An arginine on one helix of the target, a GIY-YIG domain-containing protein from Burkholderiales, meets all three heavy-chain CDR loops of the antibody Fv examined here. Every structure and outcome that follows is computed, and none is measured at the bench.

The target sequence: MEFHLDANGTDGTRPLLYMWEIHDAQTGELRGRYVGKAVRGSRRPRNHYARNVRRLLASLPYRKCNPDGFRKVHRALATAVLKGDRITLTLLRNVGAEEDINEAERATIEATGCTLNG

The starting antibody: VH: QVQLVESGGGVVRPGRSLRLSCAASGFILFIEGMNWVRQAPGKGLEWVAYISPFGARIYYRDSVKGRFTISRDDSKNTLYLQMNSLRTEDTAVYYCARMHVVELDEDVGIQIMDVWGLGTTVTVSS VL: DIVMTQSPLSLSVTPGEPASISCRSSQSLLNDDGLNLLDWYLQKPGHSPQLLIYLASKRFSGVPDRFSGSGSGTEYTLKISRVEAEDVGVYYCMQSLSHPLTFGQGTKLEIK

The two are predicted to dock like this:
Amino acid sequence: MEFHLDANGTDGTRPLLYMWEIHDAQTGELRGRYVGKAVRGSRRPRNHYARNVRRLLASLPYRKCNPDGFRKVHRALATAVLKGDRITLTLLRNVGAEEDINEAERATIEATGCTLNG
Amino acid sequence: QVQLVESGGGVVRPGRSLRLSCAASGFILFIEGMNWVRQAPGKGLEWVAYISPFGARIYYRDSVKGRFTISRDDSKNTLYLQMNSLRTEDTAVYYCARMHVVELDEDVGIQIMDVWGLGTTVTVSS
Amino acid sequence: DIVMTQSPLSLSVTPGEPASISCRSSQSLLNDDGLNLLDWYLQKPGHSPQLLIYLASKRFSGVPDRFSGSGSGTEYTLKISRVEAEDVGVYYCMQSLSHPLTFGQGTKLEIK
């Protein structure tokens, strides 16, 4: 899966929030948005989604006992690859040690009008 | 609004064929798992067939294997059940149902049948 | 195939009273993630089935909180704390651990 990364000045080694966006290749129209959290820095958003998209498109199982359990964001990114749509990953901001990262994620999902969460 | 509407049921003699359709609206059918479930008159629910998101996996109940084919047409957003060599024991109301992924956390999703169609009646009698 | 056995197959309940339906599976419904892949459906008279409970205990969206599910492994229970007239119909448990997906025989709930 090819995508554009905008690190947005974040420290990729610290906890952060990130956002996937899919834009139509021809019109530039936003097709989907997903917000997630990375407790251990940017390695998760860089690797987890690309791996699952490759597995989905190769007809490999999500998990042995749950082969069709790919999440909504995985299916949307896989569809974007098949259609040639533009995929972007933005590292939104770091989350401080005193902040509840789960609450920060929830608030950001609500504030950005995400369509691919849940 | 997410909706499923079945059609194509009817009365046929044993050994004949029917093709059921399930028209989906409010979501993209290709990216969802889909089931056919049937209910014989006065009886309980019985799973018939499944097709996975993106079409990678297809399963049938043993009694219909080789006779029934589940498929879909992405351009029409429609699921099909081709039923060949029909038997009297295939008489039932046939439902299509969406096998949707619910996300428990960022690493775990599971499938549930969250949306069911209205059903279409198939009667196989001599 | 995993056999699902419901009891009772029929019950008649005075409005406002509780109801309890049992479902037993021929093998454990726990998956490798420790989740119980047992769902409950209601089929109201003249309607298609509707999902009530998934993962043994989670209420589906829009389902009243008088419905609750419990159990693990091979034994599961659906409870209705106060039965209402709209709860009439046939209740089915279903396992989604393995294909073929299998349902219990159904439990018909009626109002006295």

Numbering runs sequentially along each chain rather than by an antibody convention. Binder residues are marked heavy or light, and unmarked residues are the target's.

That arginine is Arg75. At the start it pairs with heavy Glu32, hydrogen-bonds to the backbone of heavy Ile31, and lies against heavy Phe54 and heavy Val101. In the neighboring target loop, Asp68 pairs with heavy Arg57, Arg71 with heavy Glu103, and Arg63 with light Asp33. Each step alters the template, meaning the best design so far.

In the variant with heavy I31Q and R57V, the binder's predicted hold on the target is far weaker. Heavy Arg57, in CDR-H2, supplements its salt bridge with hydrogen bonds to the backbone of Ser59 and Pro67, none of which a valine side chain can supply. That is a plausible cause, but the variant has no reliable placement, and the CDR-H1 substitution beside Arg75 may contribute.

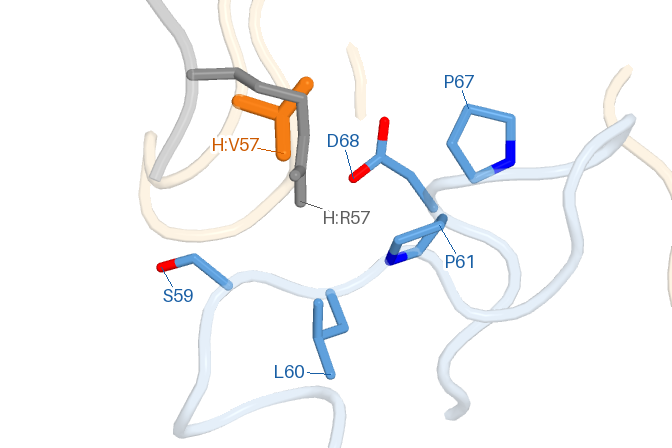
Heavy R57V is shown near Ser59, Pro67 and Asp68, with the old side chain gray, the new one orange and target residues blue. Throughout, dashed lines are the polar contacts of just the one model drawn; the discussion ignores those that don't recur across predictions.

Heavy P53K with F54I may render the binder, relative to the template, much less potent in predicted binding. In CDR-H2, heavy Pro53 rests on Asp68, while heavy Phe54 lies among Leu56, Arg75, Ala78 and Leu82. No dependable complex emerges. A lysine near Arg75 and the loss of the aromatic ring could each be costly.

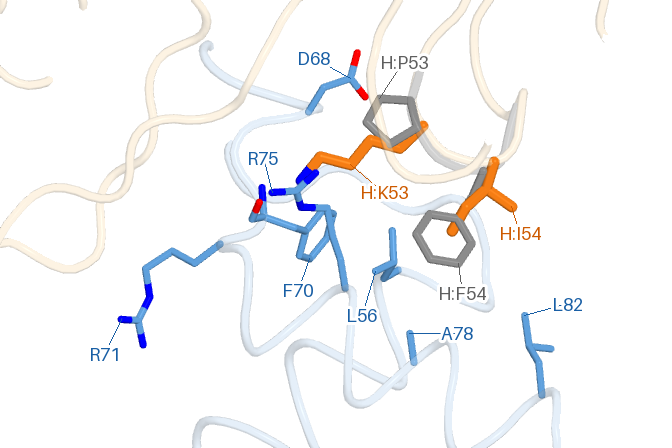
Heavy P53K and F54I are laid onto the template's pose beside Leu56, Asp68, Arg75 and Leu82.

The computed effect of heavy F54K with E103L, judged against the template, is a large reduction in binding. One substitution brings charge to a mostly nonpolar patch. The other removes the CDR-H3 carboxylate that engages Arg71 and the backbone of Lys72. Both look mismatched, though the variant's position is too uncertain to trace new contacts.

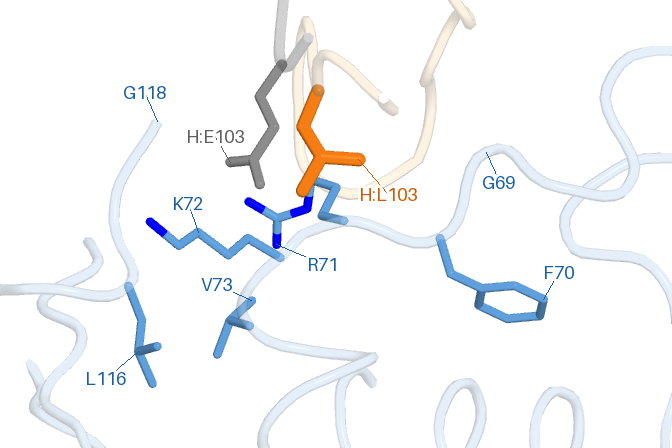
Heavy E103L is superposed on the template's pose near Arg71, Lys72 and Gly118.

The reading on heavy F30L is probably a large loss in predicted affinity. Heavy Phe30, in CDR-H1, has no consistent contact with the target, yet with leucine there the antibody finds no well-defined binding position. The contacts do not explain this, and the starting design remains the template.

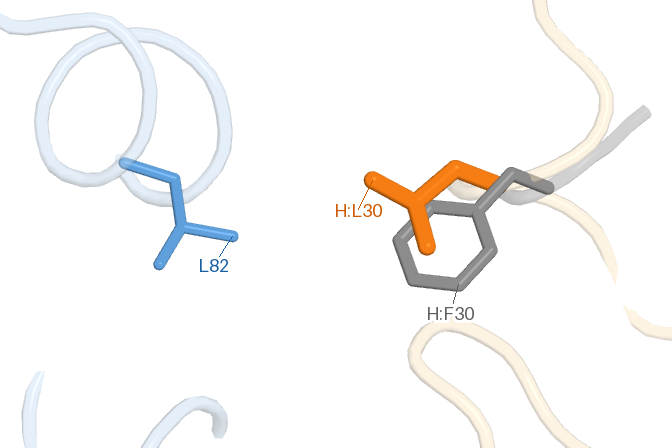
Heavy F30L is shown with the target's Leu82.

The heavy D107Y variant's modelled binding far outperforms the template's, and it becomes the new template. This CDR-H3 position trades a salt bridge with Arg44 for packing against it, while keeping its backbone hydrogen bonds to Tyr62 and Arg63. Nearby, heavy His100 gains Lys72 and heavy Val101 gains Arg71, although some contacts lapse, including the bridge from heavy Glu32 to Arg75. A larger, nonacidic side chain may seat the loop better.

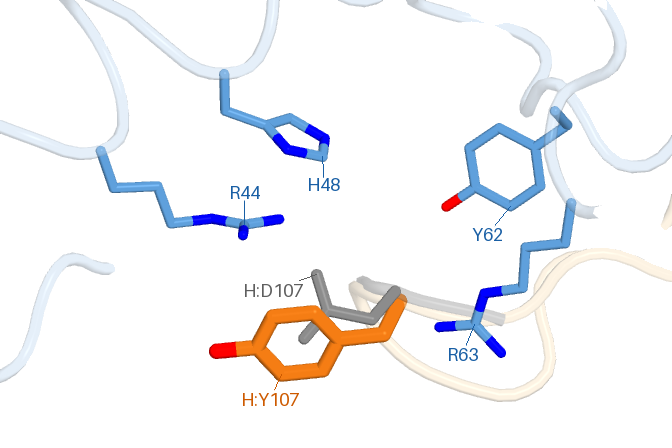
Heavy D107Y appears among Arg44, His48, Tyr62 and Arg63.

Heavy I31V with E103R leaves the antibody a much weaker predicted binder. Heavy Val31 preserves the backbone bond to Arg75. Heavy Arg103 still lies against Arg71 and Gly118, but sets like charges together where there was a salt bridge, and heavy His100 loses Lys72. Repulsion from Arg71 is the likeliest explanation, although the step does not isolate it.

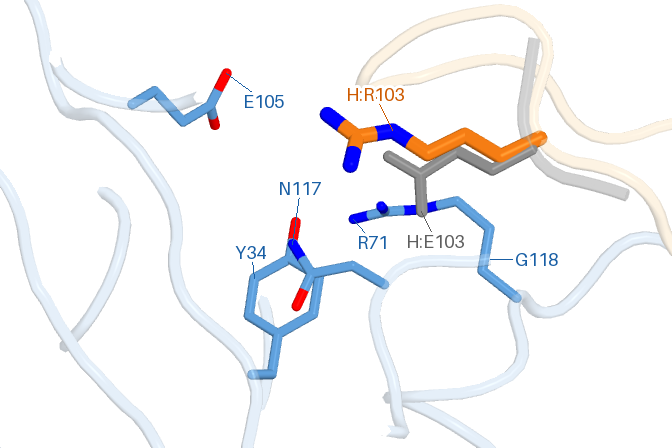
Heavy E103R is drawn with Tyr34, Arg71 and Gly118.

In the variant with heavy P53L and I58T, the binder's computed hold is weaker. The leucine keeps the proline's contacts with Asp68 and Arg75 and adds Leu56 and Phe70, while heavy position 58 makes no lasting contact in either form. In CDR-H3, heavy Val101 loses Arg71 and heavy Glu103 switches a hydrogen bond from Gly118 to Lys72. Neither substitution can be blamed alone.

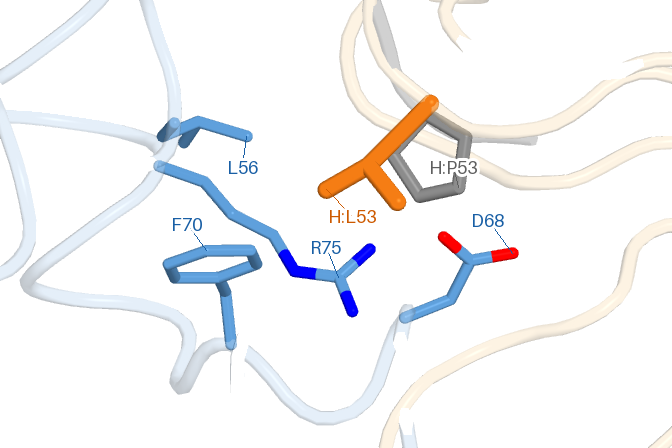
Heavy P53L is shown beside Leu56, Asp68, Phe70 and Arg75.

Heavy V101L may render the binder more potent than the template in predicted binding, and it is carried forward. Valine at this CDR-H3 position touches Arg71, Lys72 and Arg75, whereas leucine settles against Gly69. Heavy Glu103 exchanges its bond to Gly118 for one to the Lys72 backbone, and heavy His100 releases Lys72. These shifts offer no clear reason for the gain.

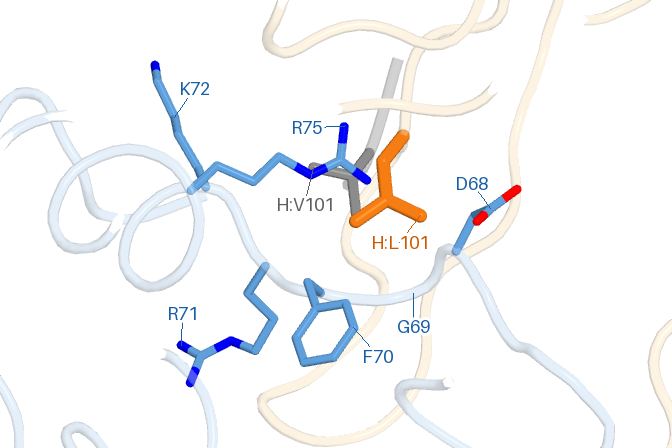
Heavy V101L appears with Gly69, Arg71, Lys72 and Arg75.

The predicted effect of heavy F30L with I31E on binding is an improvement, and both join the template. Heavy Glu31 retains the backbone bond to Arg75, now packs against that residue, and hydrogen-bonds to Thr79. Heavy Leu101 also reaches Arg75. Heavy Leu30 only grazes Thr79 and Leu82, much as phenylalanine grazed Leu82. An acid suits this polar, basic spot, and heavy F30L alone fared badly, so the glutamate may be responsible, but the template has changed since then and the credit remains uncertain.

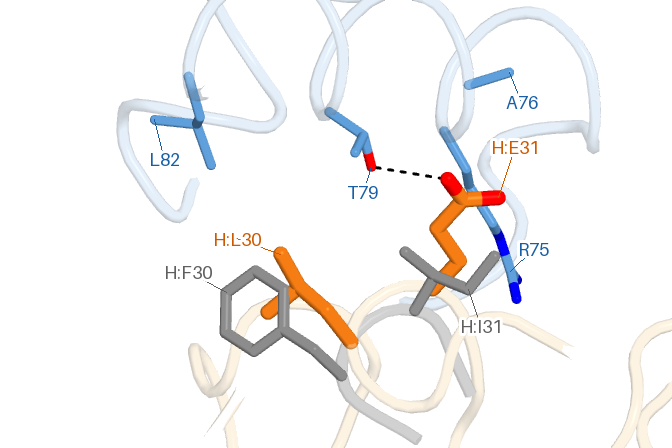
Heavy F30L and I31E are drawn near Arg75, Thr79 and Leu82.

The reading on heavy P53L by itself is probably no real difference in computed affinity, so proline stays. Leucine keeps Asp68 and Arg75 and again reaches Leu56, to no evident benefit. The earlier loss may therefore reflect heavy I58T or the different template.

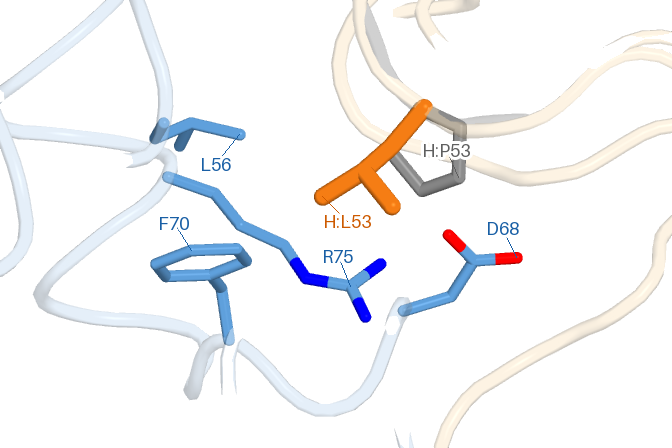
Heavy P53L is shown among Leu56, Asp68, Phe70 and Arg75.

The heavy F54L variant's predicted binding underperforms the template's. Phenylalanine here spans Leu56, Leu57, Arg75, Ala78 and Leu82, while leucine retains only Leu56. Hydrophobicity alone seems insufficient: the broad ring probably bridges two helical stretches that the smaller side chain cannot.

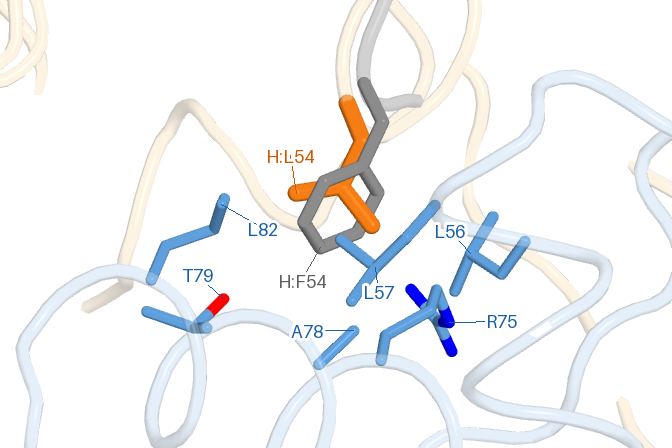
Heavy F54L appears with Leu56, Leu57, Arg75, Ala78 and Leu82.

Heavy Q111R leaves the antibody a weaker binder by prediction. The CDR-H3 glutamine merely brushes Asp68, and the arginine gains a hydrogen bond to Asn66, but heavy Leu101 loses its packing against Arg75. That loss, or added positive charge facing an arginine-rich surface, may outweigh the new bond.

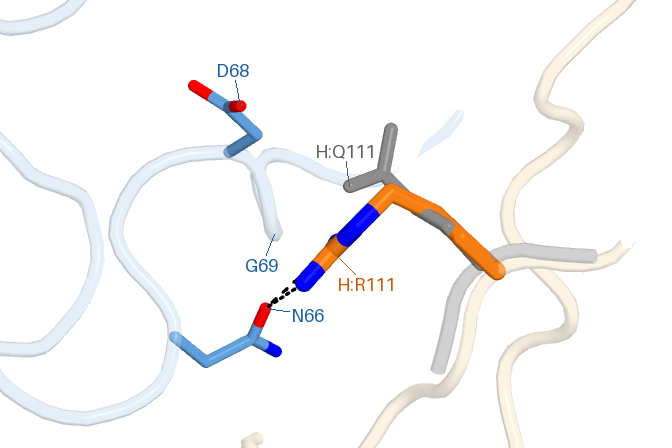
Heavy Q111R is drawn beside Asn66, Asp68 and Gly69.

In the heavy G109N variant, the binder's expected hold on the target is essentially unchanged. Glycine, in CDR-H3, bonds to Asn66 through its backbone. Asparagine also bonds to Asn66, and adds packing and a hydrogen bond at Gly69. Meanwhile heavy Phe54 loses Leu57 and heavy Glu106 loses Tyr62, so gains and losses may cancel. The template keeps glycine.

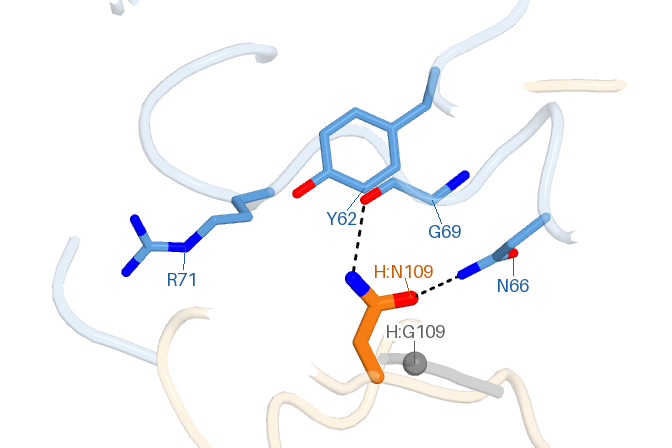
Heavy G109N is shown near Tyr62, Asn66, Gly69 and Arg71.

Heavy Y107F is predicted to render the binder about as potent as the template, which keeps its tyrosine. In this template, the one steady contact of heavy Tyr107 is a backbone hydrogen bond to Arg63. Phenylalanine preserves it and also lies against Arg63, suggesting that the hydroxyl is dispensable.

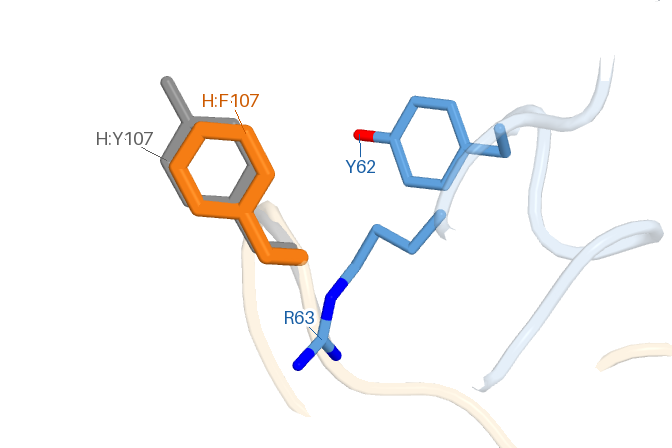
Heavy Y107F appears beside Tyr62 and Arg63.

The modelled effect of heavy R57M with V108D on binding is a large reduction. Methionine cannot reproduce the arginine's salt bridge to Asp68 or its bond to the Pro67 backbone, while heavy Val108, in CDR-H3, has only a glancing contact with Arg63 to lose. The variant cannot be placed with confidence. Both steps that remove heavy Arg57 fare badly, which implicates it, though each includes another substitution.

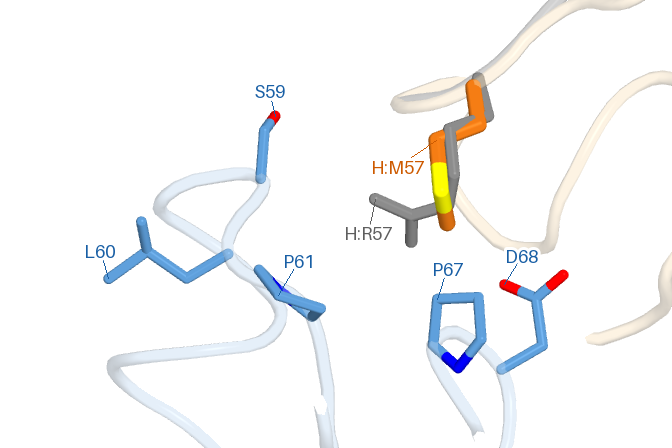
Heavy R57M is drawn with Ser59, Pro67 and Asp68.

The reading on heavy Y107R is probably no real difference in predicted affinity, and the template stands. Arginine keeps the backbone bond to Arg63 and packs against it despite their like charges. Since tyrosine, phenylalanine and arginine perform alike, the earlier gain plausibly comes from removing aspartate or adding bulk, rather than from anything particular to tyrosine.

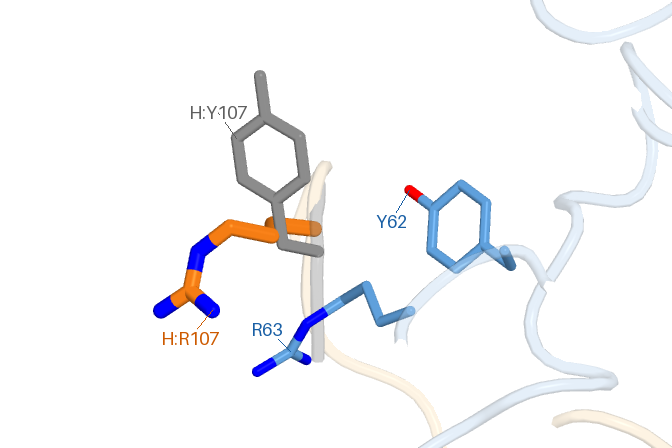
Heavy Y107R is shown with Tyr62 and Arg63.

The best design of the series carries heavy F30L, I31E, V101L and D107Y, with the light chain unchanged. Its predicted binding is far better than that of the start, and its interface is modelled with confidence.

Its sequence: VH: QVQLVESGGGVVRPGRSLRLSCAASGFILLEEGMNWVRQAPGKGLEWVAYISPFGARIYYRDSVKGRFTISRDDSKNTLYLQMNSLRTEDTAVYYCARMHLVELDEYVGIQIMDVWGLGTTVTVSS VL: DIVMTQSPLSLSVTPGEPASISCRSSQSLLNDDGLNLLDWYLQKPGHSPQLLIYLASKRFSGVPDRFSGSGSGTEYTLKISRVEAEDVGVYYCMQSLSHPLTFGQGTKLEIK

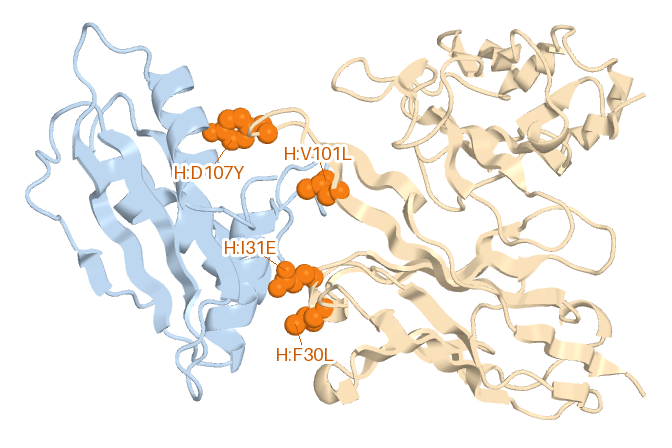
The whole complex is shown with the target pale blue, the binder pale orange and the side chains that differ from the start as orange spheres.

Against this target, the predictions favor an interface carried mainly by the heavy chain, with light Asp32 and light Asp33 meeting Cys65 and Arg63. Heavy position 54 does best with an aromatic ring across the patch around Leu56 and Leu82. Charges are best matched locally: arginine at heavy 57 for Asp68, glutamate at heavy 103 for Arg71, and glutamate at heavy 31 beside Arg75 and Thr79, although these preferences rest on paired substitutions. Heavy Glu106, never varied, pairs with Arg44. Leucine is preferred to valine at heavy 101, and heavy 107 accepts several large side chains while its backbone holds Arg63.

The predictions disfavor aspartate at heavy 107, a smaller side chain at heavy 54, and arginine at heavy 111 and probably at heavy 103. Extra contacts at heavy 53 or heavy 109 bring no computed benefit, so a new contact is best judged together with what the rest of the interface keeps or loses.